Interviewer: What surface does this minibinder cover on the bacterial outer membrane lipoprotein Slp?

The target: MNKTKGALIFSLSFFLAACSSIPQNIKGNNQPDIQKSFVAVHNQPNLYVGQQARFGGKVINVINGKTDTLLEIAVLPLDSYAKPEIEANYQGRLLARQNGFLDPVNYRNHFVTVLGTIQGEQPGFINKVPYNFVDVNVQGIQVWHLREVVNTTYNLWDYGYGAFWPEPGWGAPYYTNAVSQVTPELVK

The starting binder: SSELEEVLRKLENMSEEDFDDAIQAVMAYYMFGGTEEAKQKFIKQLNVSEKQFDKFLDYYKSLQ

Modelled complex:
Amino acid sequence: MNKTKGALIFSLSFFLAACSSIPQNIKGNNQPDIQKSFVAVHNQPNLYVGQQARFGGKVINVINGKTDTLLEIAVLPLDSYAKPEIEANYQGRLLARQNGFLDPVNYRNHFVTVLGTIQGEQPGFINKVPYNFVDVNVQGIQVWHLREVVNTTYNLWDYGYGAFWPEPGWGAPYYTNAVSQVTPELVK
Amino acid sequence: SSELEEVLRKLENMSEEDFDDAIQAVMAYYMFGGTEEAKQKFIKQLNVSEKQFDKFLDYYKSLQ
């Protein structure tokens, strides 16, 4: 293999590994297609009972029962990697019923994605105002962690050589224009 | 009914935090199959009777 093909393959492999696919526990099989529109379900919950859905957002509350746990989730749209879009508009609330105990320390105020079966609607309240929650029975759940990621961008020296060096024999000037940005990202 | 109206009055007069705690007890009762612990938590917090709880539970179910 020549050096050019080797370098390209390495760079492409790095991109594929960095982007990660949807985690298996929330992936489902898309047969039938997984319901992804929270707004549609919220508007007509009974139409979607029994459908598998993938929804997510921020956990507002954790309610522990004897054998089950309820997560109250403030729903956000999911990106193509099934991560909640932190800056997107809030779409409403759902209740996710998980079999077993979920410790509030690991869930409250965390971002999650849930794969589950739509059960219909459940009455409740937001700030003393009646609200109908979408009710979902959880099959899988992914917890995300919010991290500040520092991205440093620099210009690599491209084709061009030595025009601003004073003498022949000096190496090409290495010129970097580094810009650091801090962005919030959801990670495993 | 007067039982329901008394429960609603007590709920309206609670702080948001206490209101949320009371509603979580009813939600847990309804969704987890009627645990006595959740029922007694609501009754104790609002100082109401079991009849008043039952009337509120009917109202709660009707909000759908």

Designer: It covers several strands and adjoining loops. The binder's second helix lies across target I63, L70, L95 and F125, its fourth helix meets target Q122 and P123, and its backbone hydrogen-bonds to target K128. All structures and effects here are computed predictions, with no binding measured.

Interviewer: What happens with E16V and M27Q in the binder?

Designer: The modelled interaction gets much weaker, with no reliable placement of the binder. In helix 2, E16 only grazes target N127 and K128, while M27 rests on target L95. A polar glutamine may suit that leucine poorly, but either mutation could be responsible.

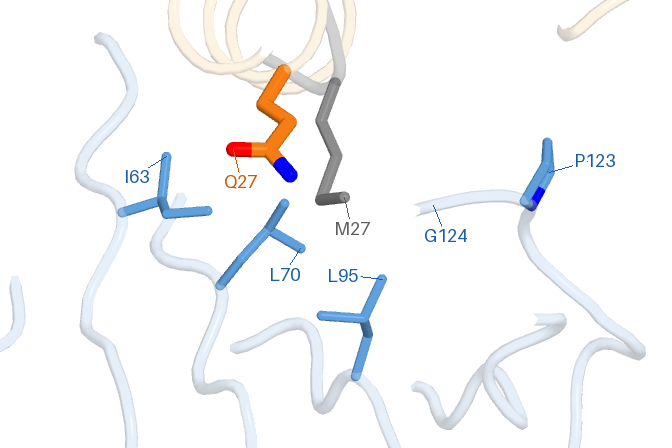
M27Q overlaid on the earlier pose, with the old side chain gray, the new one orange, and target residues including L70 and L95 blue. The close-ups each come from a single predicted structure, whose polar contacts are dashed; only those that persist from model to model count as bonds in the text.

Interviewer: And E16Y with E37M?

Designer: That weakens the modelled interaction. Tyrosine settles against target N127 and K128, but methionine in helix 3 gives up the salt bridge to target K66 and finds no steady partner. The loss may outweigh the added packing.

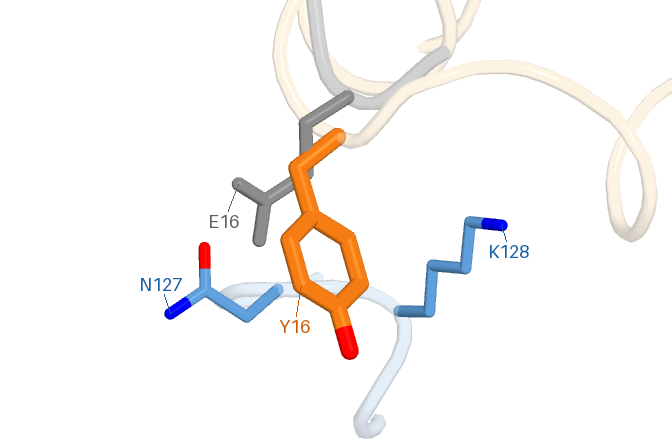
E16Y beside target N127 and K128.

Interviewer: How about E12L and F19W?

Designer: The predicted interaction is far weaker, and the pose uncertain. Originally, E12 in helix 1 makes a backbone hydrogen bond to target K128, and F19 in helix 2 lies against target F125 and K128. Tryptophan might crowd that spot, though its effect isn't isolated.

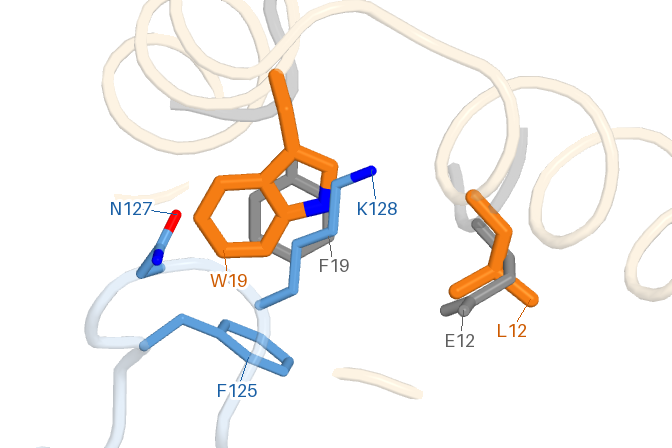
F19W and E12L with target F125, N127 and K128.

Interviewer: What about M14K with F19Q?

Designer: Again the modelled interaction weakens greatly. Binder M14, in a loop, and F19 both contact target K128 beforehand. A new lysine might repel it, but the variant has no dependable pose to check.

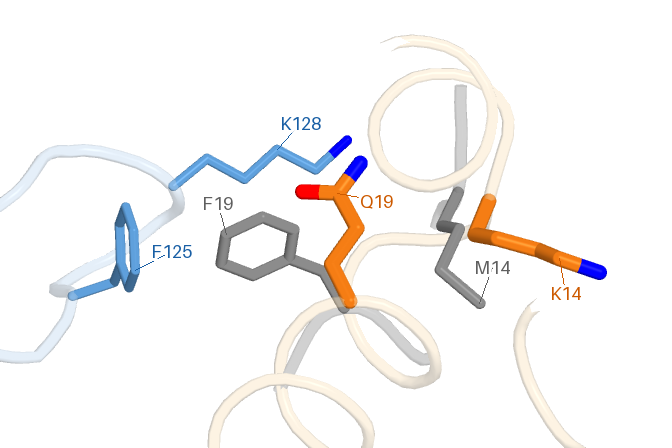
F19Q and M14K overlaid on the earlier pose, near target F125 and K128.

Interviewer: What do E16H and Q24F do?

Designer: They make the modelled interaction much stronger, and this variant becomes the working design. Where Q24 in helix 2 touches only target I63, phenylalanine spreads over target N61, V62, I63, L70, L71, E72 and L95. A broad ring plausibly suits this largely hydrophobic strand surface. H16 also leans on target N127 and K128, while binder D20 and D21 gain hydrogen bonds to the target's N127 backbone and N61, respectively. Neither mutation can take sole credit.

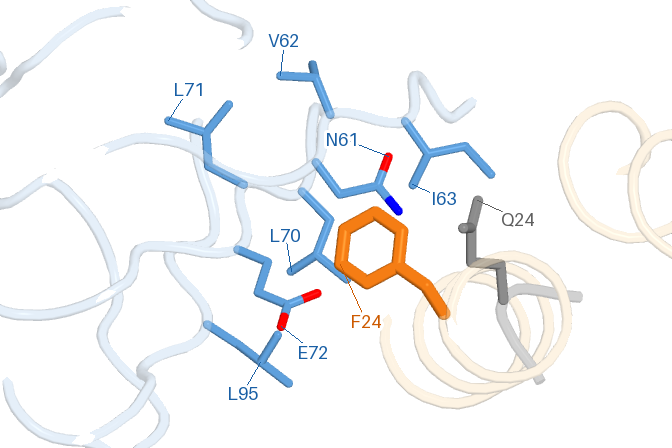
Q24F among target N61, V62, I63, L70, L71, E72 and L95.

Interviewer: From there, what about F24A and Q64W?

Designer: The modelled interaction becomes far weaker, leaving no trustworthy pose. Alanine cannot cover what the ring covers, and tryptophan replaces the binder's terminal glutamine, which hydrogen-bonds to target Q122 and touches target P123. Both changes could hurt.

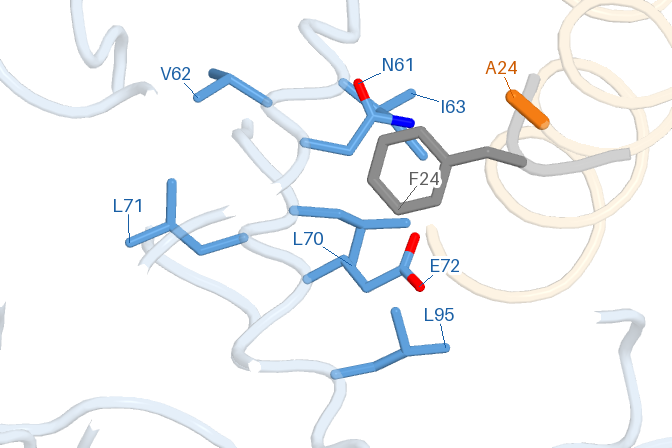
F24A facing target residues including I63, L70 and L95.

Interviewer: And E12K with I23R?

Designer: The predicted interaction is weaker. Binder position 12 keeps its backbone bond to target K128. In helix 2, arginine retains isoleucine's contact with target F125, adding a hydrogen bond to its backbone and a salt bridge to target E72. However, it also approaches target R93, and repulsion may cancel those gains.

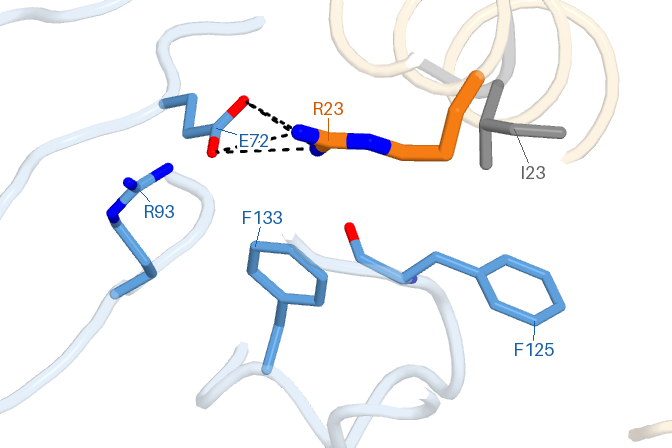
I23R with target E72, R93, F125 and F133.

Interviewer: How do F24M and Y60S fare?

Designer: They greatly weaken the modelled interaction, and the binder's position becomes doubtful. Flexible methionine may be a poor substitute for the flat ring. Serine is probably too short for the hydrogen bonds that Y60, in helix 4, makes to the target's Q122 and P123 backbone.

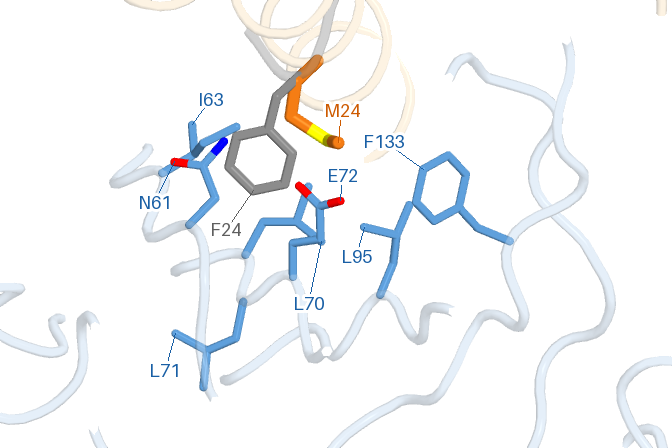
F24M near target I63, L70, L95 and F133.

Interviewer: What follows from E12A and D20E?

Designer: A much weaker modelled interaction. Alanine preserves the backbone bond to target K128. The longer acid at binder position 20 still bonds to the target's N127 backbone and gains a salt bridge to target R93, but it leaves target I126 and nears the negative target E72. Binder H16 also loses target K128. Extra reach may disturb the fit along this loop.

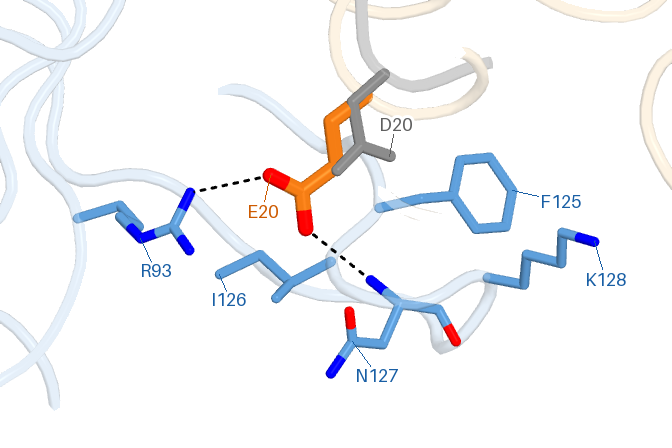
D20E with target R93, I126, N127 and K128.

Interviewer: And M31E with F32L?

Designer: The modelled interaction weakens. In helix 2, M31 touches target L70, L95, R97 and Q122, whereas glutamate keeps only L70 and sits near the like-charged target D135. Leucine retains the partners of F32, so the new charge is the likelier culprit, though unproven.

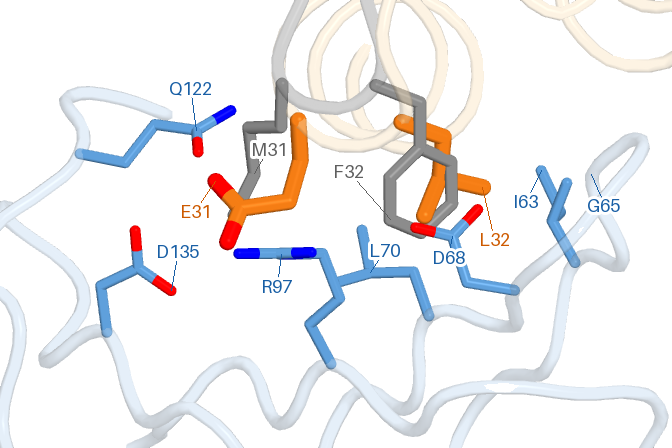
F32L and M31E with target D68, L70, R97 and D135.

Interviewer: What about M31L and Y60H?

Designer: The modelled interaction is essentially unchanged, so neither mutation is kept. Leucine still touches target L70 and Q122 and makes a backbone hydrogen bond with target R97. Histidine preserves both of tyrosine's hydrogen bonds. Each seems to supply enough of the original chemistry, while contacts elsewhere are both gained and lost.

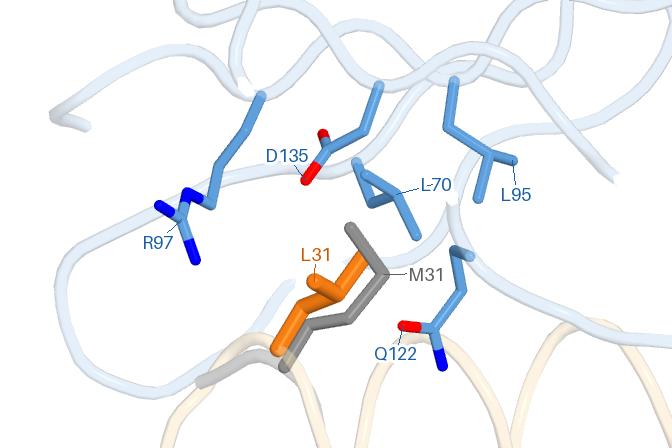
M31L beside target L70, L95, R97 and Q122.

Interviewer: What happens with F19S and Q64N?

Designer: The modelled interaction grows much stronger, and both mutations join the working design. Serine keeps contact with target K128 but leaves target F125. Asparagine, like glutamine, bonds to target Q122 and touches target P123, and binder Y60 regains its packing against P123. These modest shifts don't explain so large a gain.

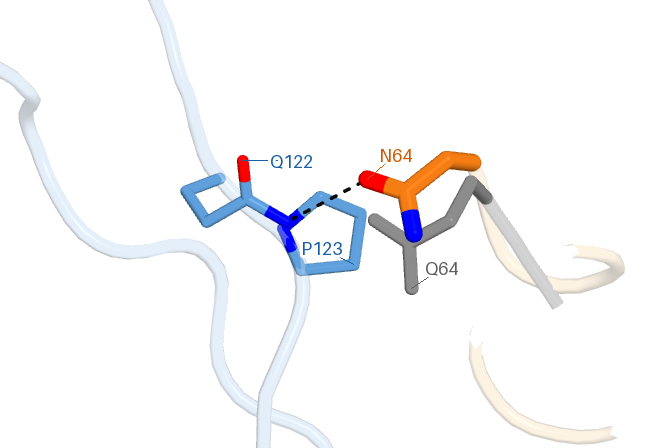
Q64N beside target Q122 and P123.

Interviewer: And D20S with N64K on that binder?

Designer: The predicted interaction is far weaker. Serine loses aspartate's packing on target I126 and its bond to the target's N127 backbone. Lysine loses the bond to target Q122 and merely brushes target P123. Losing polar anchors at both places probably matters.

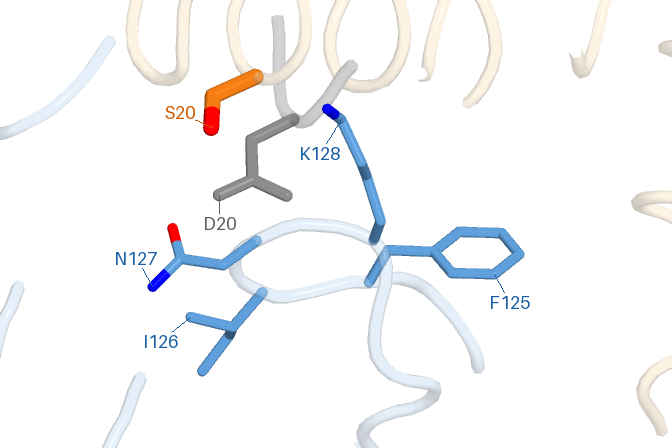
D20S alongside target F125, I126, N127 and K128.

Interviewer: How about E12Y and Y60T?

Designer: This pair leaves the modelled interaction much weaker, without a credible pose. Threonine probably cannot reach target Q122 and P123 as Y60 does. Whether binder position 12 keeps its bond to target K128 is unknown.

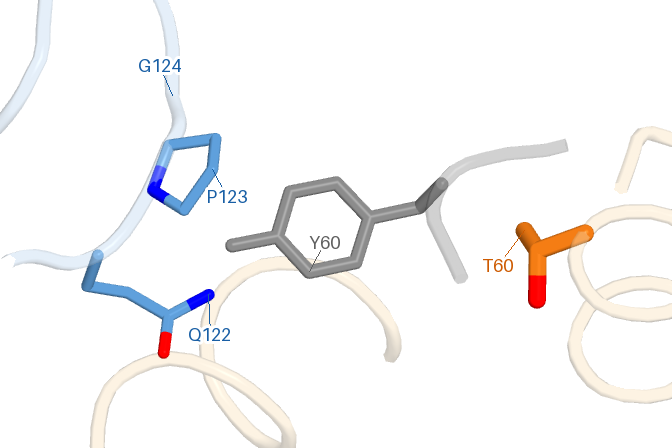
Y60T overlaid on the earlier pose, with target Q122, P123 and G124.

Interviewer: What do A28F and Y30S do?

Designer: They weaken the modelled interaction sharply. In helix 2, A28 sits against target I63 and L70, and phenylalanine extends to target N64, G65, D68 and T69 as well. Yet binder F32 loses target T69, S30 scarcely reaches target Q122 where tyrosine rested, and binder N64 loses its bond there. The added bulk may displace neighbours, or the missing tyrosine may matter more.

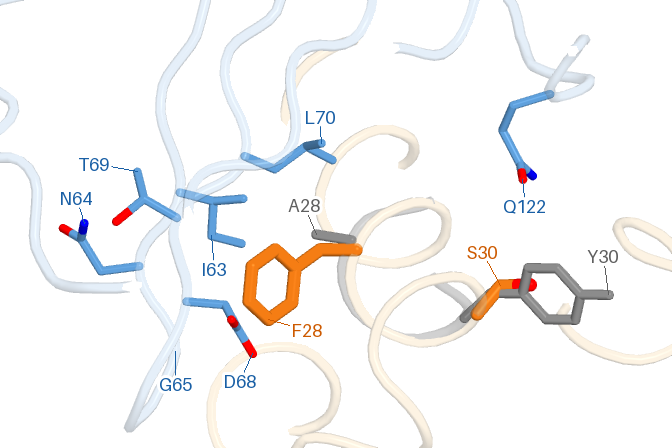
A28F and Y30S with target I63, T69, L70 and Q122.

Interviewer: And L11D with L63G?

Designer: The modelled interaction is much weaker, with no settled arrangement. Binder L11 hardly meets target K128, while binder L63 rests on target F125. Aspartate could disrupt helix 1's packing within the binder, and glycine removes a hydrophobic side chain and may loosen helix 4.

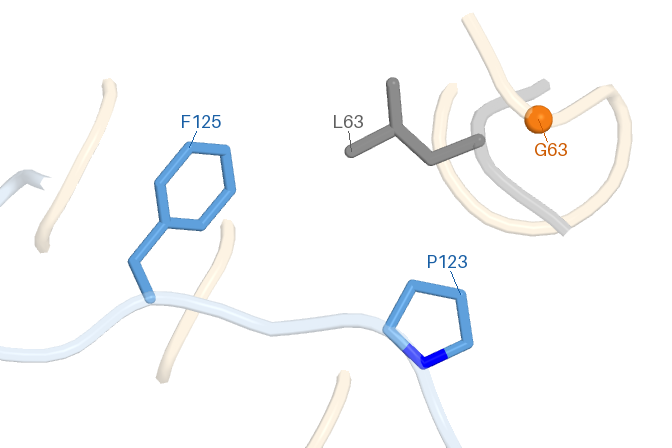
L63G overlaid on the earlier pose, near target P123 and F125.

Interviewer: Which design comes out best overall?

Designer: The one carrying E16H, F19S, Q24F and Q64N. Its interface is confidently predicted, and its modelled interaction is much stronger than the starting binder's.

Its sequence: SSELEEVLRKLENMSHEDSDDAIFAVMAYYMFGGTEEAKQKFIKQLNVSEKQFDKFLDYYKSLN

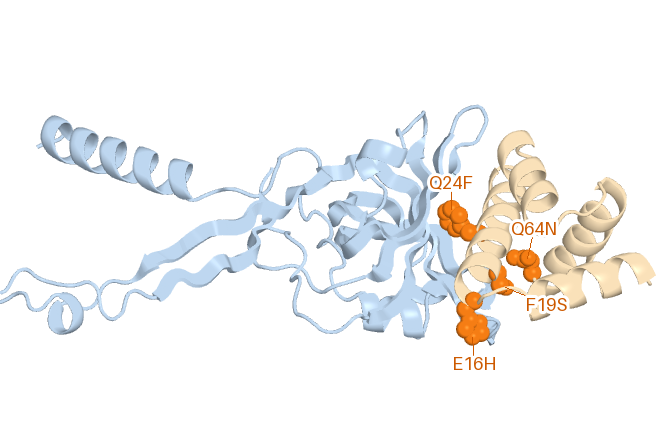
The whole final complex, with the target pale blue, the binder pale orange and the mutated side chains as orange spheres.

Interviewer: So what does this target want from a binder?

Designer: The predictions favor a hydrophobic face on helix 2: aromatic F24 over target I63, L70 and L95, supported by I23, M27, a small A28, and nonpolar side chains at 31 and 32. Around it, they favor binder H16 and a short acid at 20 along the target's I126 to K128 stretch, with binder L63 on target F125. Near target Q122 and P123, they favor binder Y30, a hydrogen-bonding ring at 60 and an amide at 64. Binder position 19 can be as small as serine.

They disfavor charges at binder 23 and 31, a longer acid at 20, bulk at 28, and losing the ring at 24 or 60. Because the mutations come in pairs, each single-position preference remains an inference.